The binder covered a largely helical surface of an archaeal PIN domain-containing protein, where exposed aromatic side chains lie beside a cluster of acidic residues and several basic ones. It was a helical minibinder of 65 residues.

Target sequence: MKLLLDTTYFLPAIGISIKDIPQDVIIKLIERGYEVYISDITLFELSAKGAKYIASRLLSHERVLKGLRAIIYDNRINRIPIYDTTILLTAFKIRSLLDDFIDCLILSSAINKADILITEDEDILMLSRKKEFNNIIGRLNSKFEIRTIKDFIH

Starting binder sequence: MEISEEFKRRAVNIVKLLKEFGMDALEELRKIVKRVFDLSDEEVDEFVEQLLEEEPELREIVESN

In silico complex, binder last:
Amino acid sequence: MKLLLDTTYFLPAIGISIKDIPQDVIIKLIERGYEVYISDITLFELSAKGAKYIASRLLSHERVLKGLRAIIYDNRINRIPIYDTTILLTAFKIRSLLDDFIDCLILSSAINKADILITEDEDILMLSRKKEFNNIIGRLNSKFEIRTIKDFIH
Amino acid sequence: MEISEEFKRRAVNIVKLLKEFGMDALEELRKIVKRVFDLSDEEVDEFVEQLLEEEPELREIVESN
Repeated sequence: MKLLLDTTYFLPAIGISIKDIPQDVIIKLIERGYEVYISDITLFELSAKGAKYIASRLLSHERVLKGLRAIIYDNRINRIPIYDTTILLTAFKIRSLLDDFIDCLILSSAINKADILITEDEDILMLSRKKEFNNIIGRLNSKFEIRTIKDFIH
Repeated sequence: MEISEEFKRRAVNIVKLLKEFGMDALEELRKIVKRVFDLSDEEVDEFVEQLLEEEPELREIVESN
């Protein structure tokens, strides 16, 4: 089962603690036999958030870089490039339903390359109720789901 | 805050694509920057101005029709 995780679940790896997300969440999923995916746009978001925390003196440059390297060089974490034509086209179709283009890229990457997007974002979770969204995924990945982390970690 | 050359290059590519699809380039850039750098509404305007000064190609995209 191929899981694409949004940016939130990778933030602990670079030293940013998130309420109710275990620091080892990625390792737990891998140990349970899931294939973990990350979008390249998430890597840029992690780098930018890391830079913000460095500038605010909340994290060291060394801590952020260590976390980024741990994600990039872990061959159990599968990277999805964003300049794939199908991913870009699907992201623009989704843009009619979802106002944030970074979310559109992450969601499109999951629809085209994975089975499930894991997110805590209620706006994204509510898309599964929309007829227009279900029409889009029905042509691309009819078994695609949007779920929260609690469904995969007990 | 230091803005990486990689981010500037990505911003140019993404905002150019969004504009080609009929979206407001400045509004979309503001949304991207606010999210990616986790900025408040007050911080966004100042950061965008810094970014446009540092990346003239992005200013051209934002200020053209």

All structures and binding effects described here were computed, and none was measured. Each round introduced mutations into the working design, the best binder found up to that point, and compared the variant with it.

## Round 1: E28R and E43D

Binder E28, in helix 2, formed a salt bridge with target R95, while binder E43, in helix 3, had no lasting contact. With E28R and E43D together, predicted affinity decreased sharply and the variant was discarded. The binder could not be placed reliably on the target. Setting one arginine against another was the likelier cause, although the mutations were not separated.

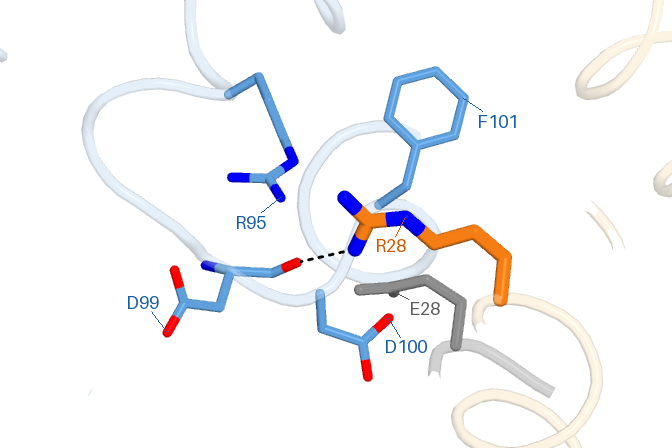
E28R near target R95, D99, D100 and F101; in the close-ups, the old side chain is gray, the new one orange and target residues blue. Only one of the repeated predictions is pictured each time, with dashes for its possible hydrogen bonds; the text follows the consensus of the predictions, so the two can differ.

## Round 2: E6F and L18Q

E6F and L18Q both lay in helix 1, where E6 made no persistent contact and L18 rested against target F92 and F101. The variant far outperformed the starting binder in silico and became the working design. F6 reached target F44, and Q18 kept only the F101 contact. Elsewhere, binder L17 met target Y83, binder M23 met target F101, and binder I32 met target F44. Broader coverage of the aromatic surface may explain the gain, but neither mutation could be credited alone.

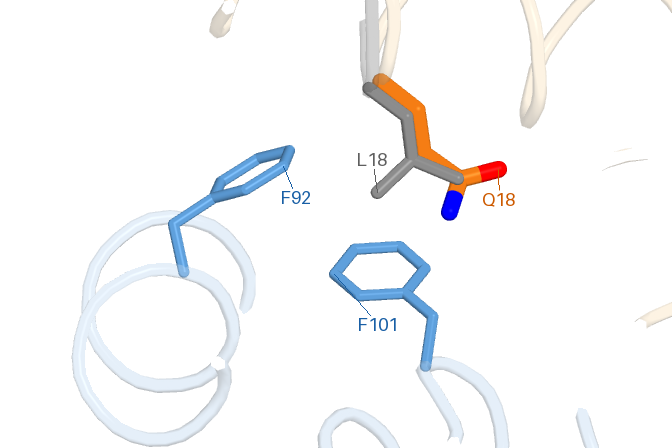
L18Q beside target F92 and F101.

## Round 3: Q18V

Q18V replaced the helix 1 glutamine that lay against target F101. Computed binding went down steeply, so Q18 stayed. No dependable binding mode emerged. Valine is shorter than glutamine or the original leucine and branches next to the backbone, so it may have failed to reach the ring or suited the helix poorly.

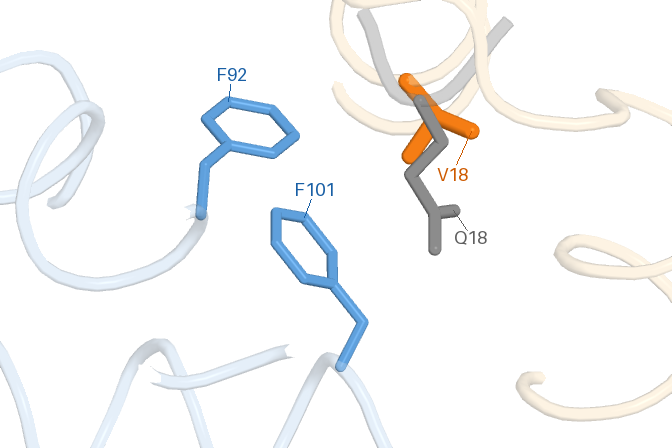
Q18V with target F92 and F101.

## Round 4: E28Y and I32F

In helix 2, E28Y removed the salt bridge partner of target R95, and I32F enlarged a residue touching target F44. The pair was predicted to destabilize the complex severely and was dropped. The binder's position became uncertain. Lost charge pairing, crowding near F44, or both could have been responsible.

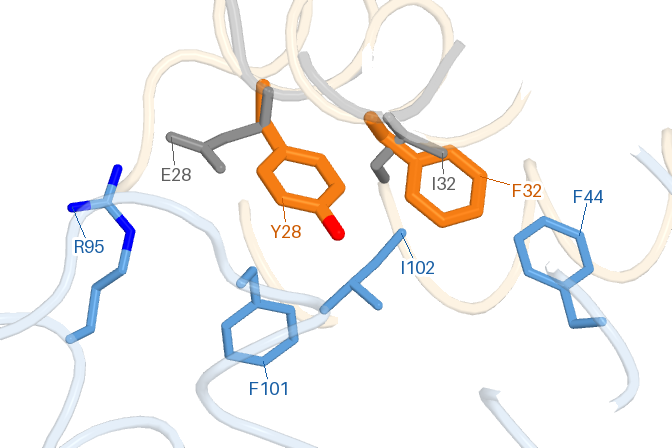
I32F and E28Y laid onto the earlier design's pose, with target F44, R95, F101 and I102.

## Round 5: R10Y and R35I

R10Y altered a helix 1 residue lying against target F44, and R35I altered a heavily connected residue in helix 2. R35 formed salt bridges with target E45, D100 and D103, leaned on target I102, and shared a hydrogen bond involving the backbone with target K49. Predicted affinity was far lower, and neither mutation was kept. The calculation gave no trustworthy complex. Isoleucine cannot balance an acidic cluster, which suggested a cause without clearing R10Y.

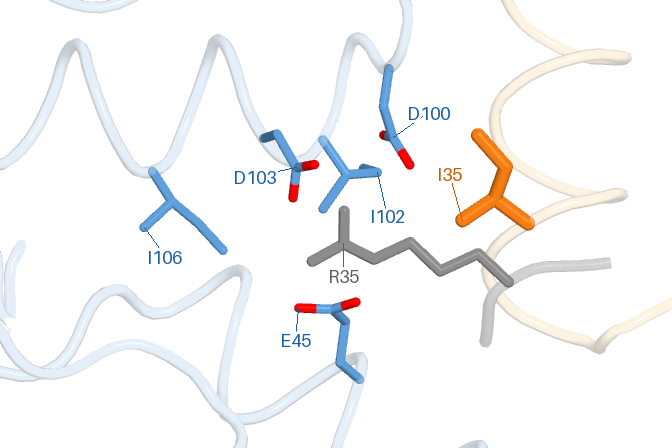
R35I among target E45, D100, I102, D103 and I106.

## Round 6: I14L

I14L exchanged one isomer for another at a helix 1 position contacting target F101. Predicted affinity increased, and the mutation entered the working design. L14 touched the same ring, so the contacts did not explain the improvement. Leucine generally favors helices more than isoleucine does, and its shape may also have fitted better.

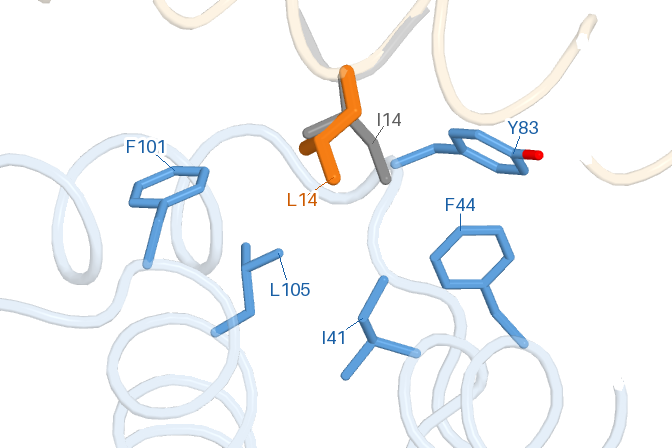
I14L with target I41, F44, Y83, F101 and L105.

## Round 7: L17I and F21G

Further along helix 1, L17I changed a residue then touching target L88, and F21G removed a ring lying against target L89 and F92. Computed binding went up, and both mutations were carried forward. I17 settled against target Y83, while G21 only grazed target F92. Removing the ring may have let the helix seat differently, but the individual contributions were unresolved.

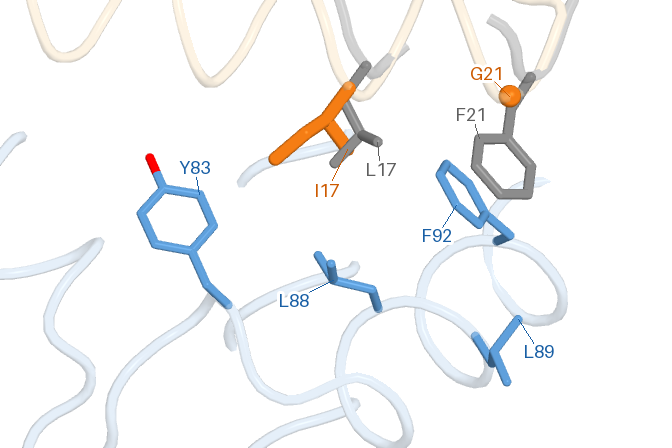
L17I and F21G opposite target Y83, L88, L89 and F92.

## Round 8: L14F and R35L

L14F enlarged the binder side chain next to target F101, and R35L replaced the arginine bridging target E45, D100 and D103. This variant underperformed badly in silico and was rejected. It found no well-defined position. As in round 5, a hydrocarbon could not supply the arginine's charge, and the bulk of F14 may have added to the loss.

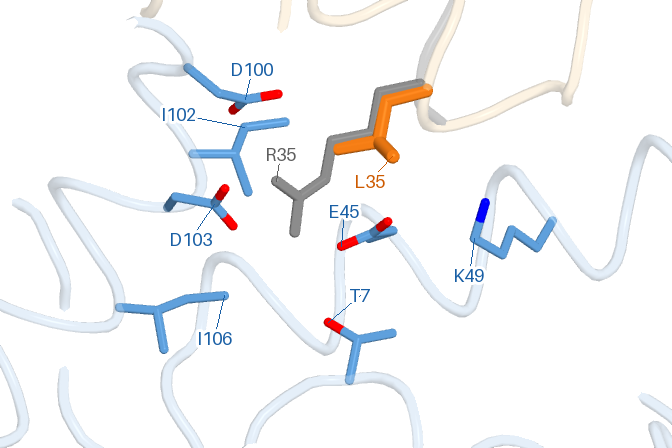
R35L laid onto the earlier design's pose, with target E45, K49, D100, I102 and D103.

## Round 9: R10S and M23V

R10S shortened the binder residue against target F44, while M23V shortened a loop residue spanning target F92, R95 and F101. Predicted affinity fell by a wide margin, leaving the working design unchanged. The modelled arrangement was unreliable. Both mutations removed long, flexible side chains, and either replacement may have left an aromatic surface uncovered.

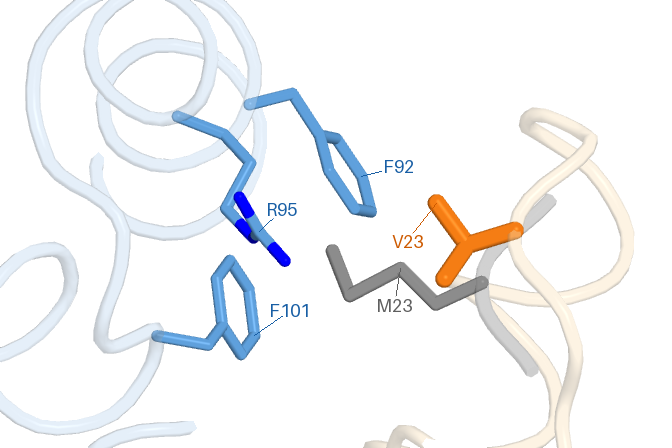
M23V near target F92, R95 and F101.

## Round 10: N13W

N13W placed a large ring at a helix 1 position that had only brushed target Y83. Computed binding was essentially unchanged, and N13 was retained. W13 contacted target I82, Y83 and L88, while binder R35 lost its close packing with target E45. The changes may have offset each other; in any case, added contact did not translate into higher predicted affinity.

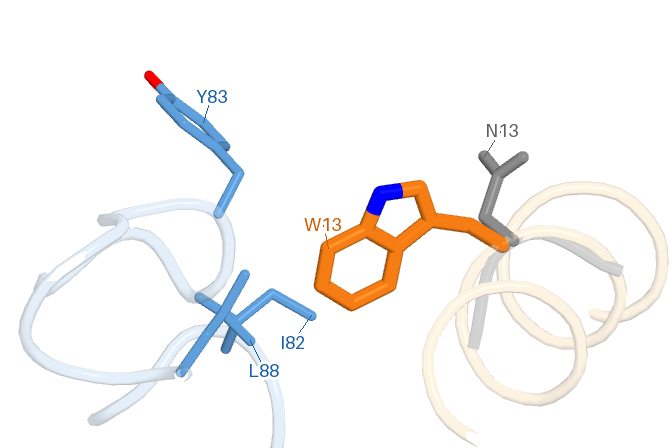
N13W alongside target I82, Y83 and L88.

## Round 11: L14M, Q18N and R35E

L14M and Q18N changed binder residues resting on target F101, and R35E reversed the charge facing target E45, D100 and D103. Together they were predicted to destabilize the complex greatly, and none was adopted. No credible placement was obtained. Repulsion between E35 and the acidic cluster was a plausible cause, though poorer coverage of F101 could also have mattered.

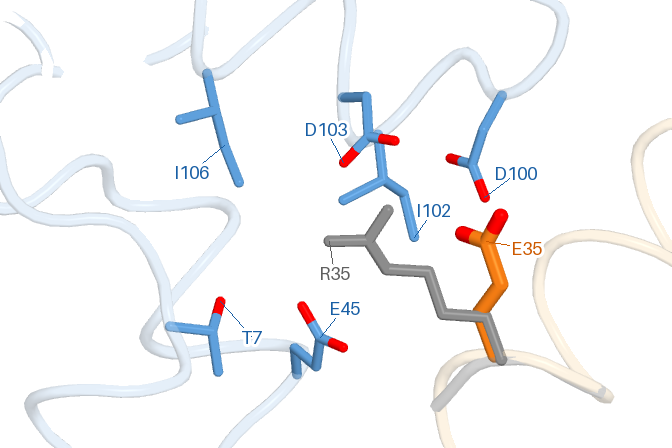
R35E laid onto the earlier design's pose, with target E45, D100, I102 and D103.

## Round 12: E28Q

E28Q neutralized the binder glutamate paired with target R95 while nearly preserving its shape. Predicted affinity was much lower, so E28 remained. Q28 made only glancing contact with R95. Binder L14 moved from target F101 to target I41 and F44, and binder K31 lost its hydrogen bond to the backbone of target D99. This single mutation suggested that the negative charge helped hold the surrounding interface in register, consistent with rounds 1 and 4.

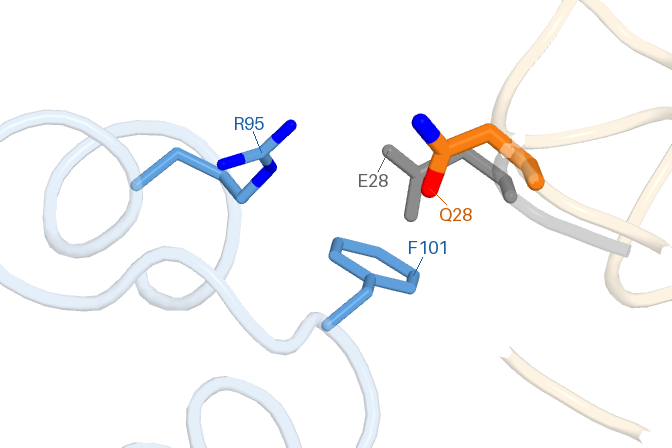
E28Q beside target R95 and F101.

## Round 13: A11R and I17P

Within helix 1, A11R enlarged a residue in marginal contact with target F44, and I17P replaced one lying against target Y83. Computed binding dropped heavily, and the pair was set aside. The complex could not be modelled with confidence. Proline lacks the amide hydrogen needed within a helix and may have distorted it, while arginine may have been too large for the alanine's space.

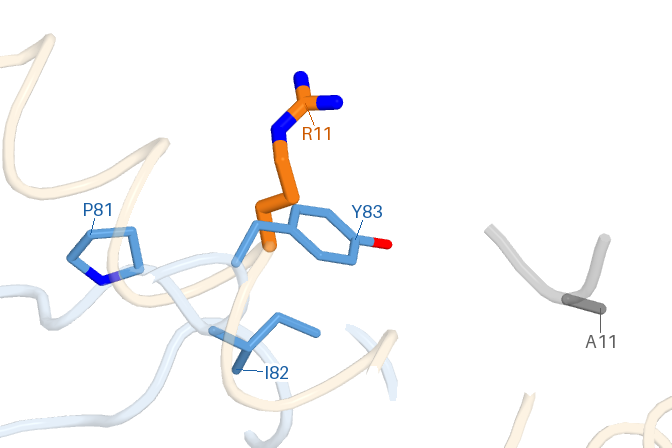
A11R laid onto the earlier design's pose, with target P81, I82 and Y83.

## Round 14: F6E, R10Q and G21I

F6E, R10Q and G21I all fell in helix 1. F6 then touched target S47, R10 lay against target F44, and G21 skimmed target F92. The combination strongly underperformed the working design in silico and was not kept. E6 made no sustained contact, Q10 stayed on F44 and hydrogen bonded to target Y83, and I21 engaged F92. Binder M23, however, lost target F92 and F101. That loss may have outweighed the new contacts, but it could not be assigned to one mutation.

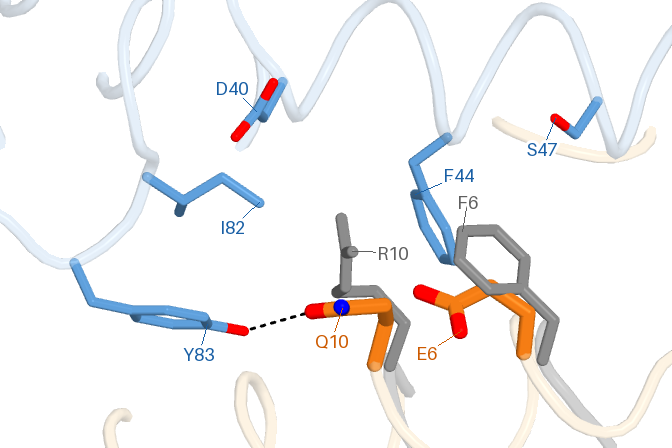
R10Q and F6E with target D40, F44, S47, I82 and Y83.

## Round 15: R10L and E43A

R10L replaced the binder arginine against target F44, and E43A changed a helix 3 residue with no regular target contact. Predicted affinity decreased greatly, and both were discarded. The binder shifted, bringing L10 onto target Y83 and L88. Binder M1 left target A51, K52 and A55 for Y83, while binder I3 and F6 met target F44 and D40, respectively. A43 still lacked a stable contact, so leucine drawing helix 1 toward another hydrophobic patch was the more likely explanation.

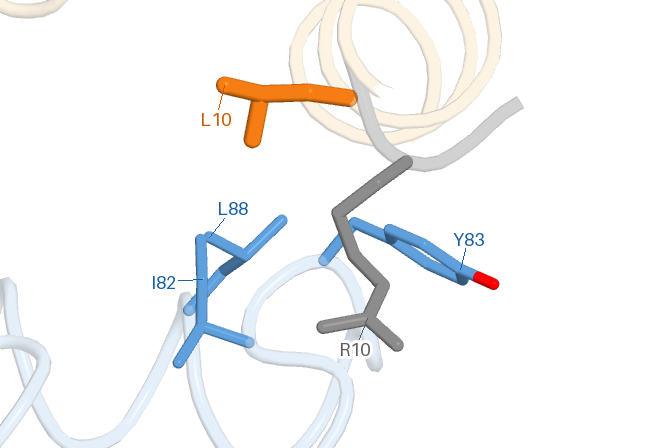
R10L with the old binder laid onto the new pose, near target I82, Y83 and L88.

## Round 16: I17V and V36E

I17V trimmed the binder residue touching target Y83. V36E changed a helix 2 residue that sat against target E45 and A48 and formed a backbone-to-backbone hydrogen bond with target K49. Computed binding was far weaker, and the working design stood. The variant had no clear binding mode. A carboxylate pressed against E45 would probably be unfavorable, although the shorter V17 may have contributed.

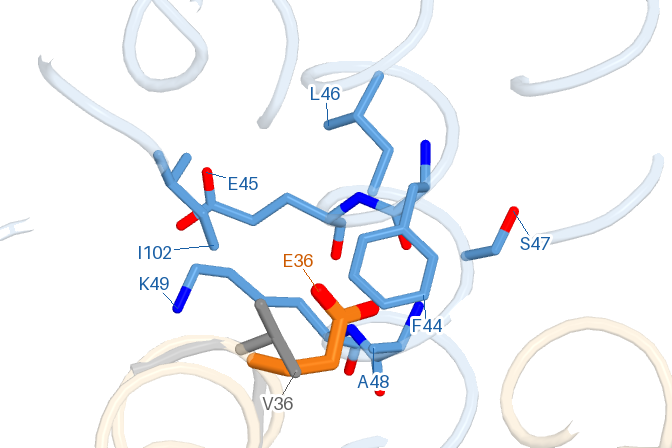
V36E laid onto the earlier design's pose, with target F44, E45, A48, K49 and I102.

## Round 17: I17L, G21F and F37E

I17L and G21F restored the original binder residues at positions facing target Y83 and F92. F37E replaced a helix 2 ring that lay on target A48, at a position with a backbone hydrogen bond to target K52. Predicted affinity dropped steeply, and the variant was rejected. Its placement was indeterminate. Because L17 and F21 had supported a defined complex through round 6, suspicion fell mainly on F37E, which put a charge against a nonpolar spot.

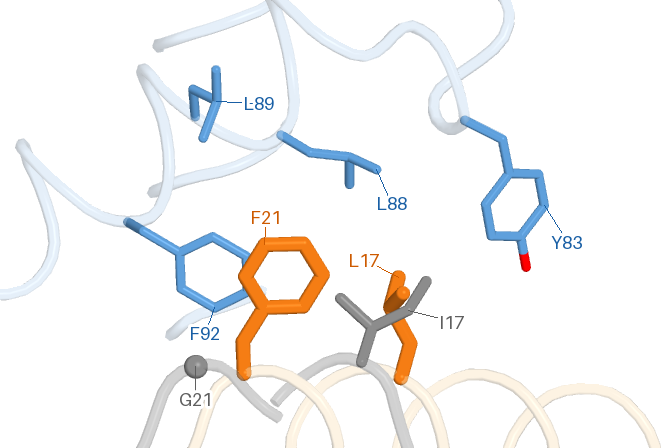
I17L and G21F facing target Y83, L88, L89 and F92.

## Round 18: F6E, S40P and I61L

F6E removed the helix 1 ring touching target S47. S40P, in a loop, and I61L, in helix 4, changed binder residues with no consistent target contact. The variant outperformed the working design in silico and replaced it. None of the new residues held a contact with the target, so the interface did not explain the gain. A stiffer loop or better internal packing was possible. The ring introduced in round 2 appeared dispensable in this setting.

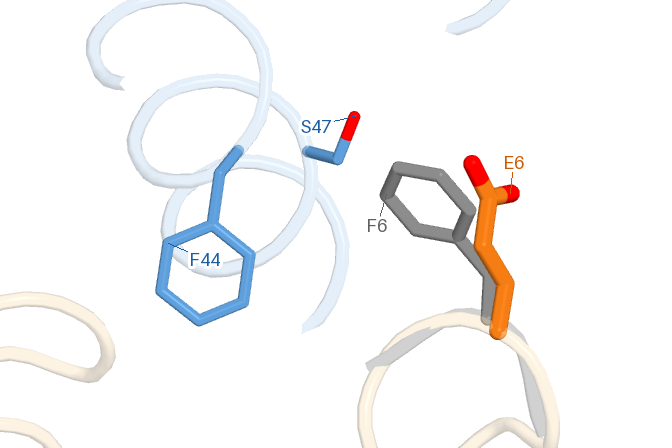
F6E near target F44 and S47.

## Round 19: R35S

R35S alone removed the binder arginine that lay against target I102 and bridged target E45, D100 and D103. The mutation was predicted to destabilize the complex severely, and R35 was kept. No convincing bound arrangement remained. Serine, like the isoleucine, leucine and glutamate tried earlier, lacks a long, positively charged side chain, which this acidic site appeared to require.

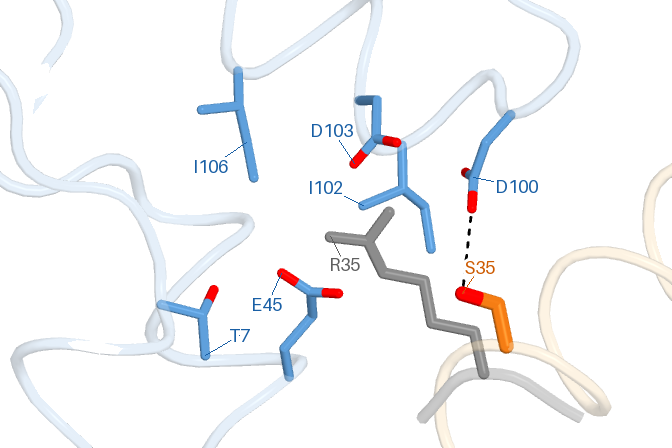
R35S among target T7, E45, D100, I102, D103 and I106.

## The final design

The round 18 variant was the best overall, with a confidently modelled interface and far higher predicted affinity than the starting binder. It carried I14L, L17I, L18Q, F21G, S40P and I61L, with position 6 back at glutamate.

Final binder sequence: MEISEEFKRRAVNLVKIQKEGGMDALEELRKIVKRVFDLPDEEVDEFVEQLLEEEPELRELVESN

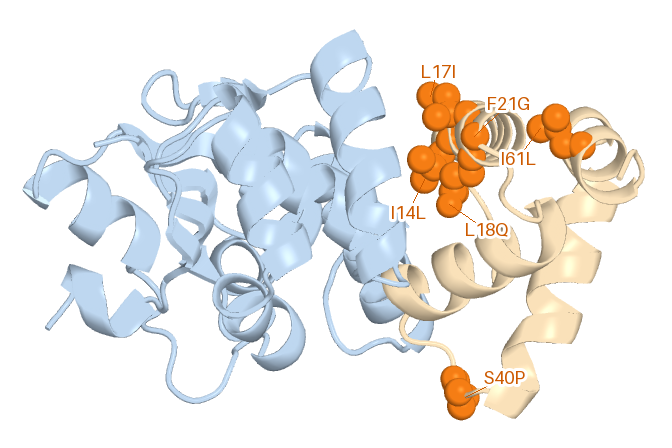
The whole final complex, with the target pale blue, the binder pale orange, and side chains that differ from the start as orange spheres.

## What the target favored

The predictions favored complementary charges on helix 2: arginine at binder position 35 for target E45, D100 and D103, and glutamate at position 28 for target R95. Single mutations supported both. Nearby, nonpolar binder residues I32, V36 and F37 covered target F44 and A48.

On the aromatic surface, they favored leucine at binder position 14 and glutamine at 18 against target F101, isoleucine at 17 against target Y83, L88 and F92, and methionine at 23 across target F92, R95 and F101. Glycine at 21 was favored together with I17. Binder R10 covered target F44 and, in the final model, paired with target D40. Every variant replacing it lost predicted affinity, though each carried other mutations.

The predictions argued against removing either helix 2 charge or placing valine at position 18. Less directly, they disfavored acids at positions 36 and 37, proline within helix 1, and shorter side chains at 10 and 23. Extra aromatic bulk at position 13 brought no computed benefit.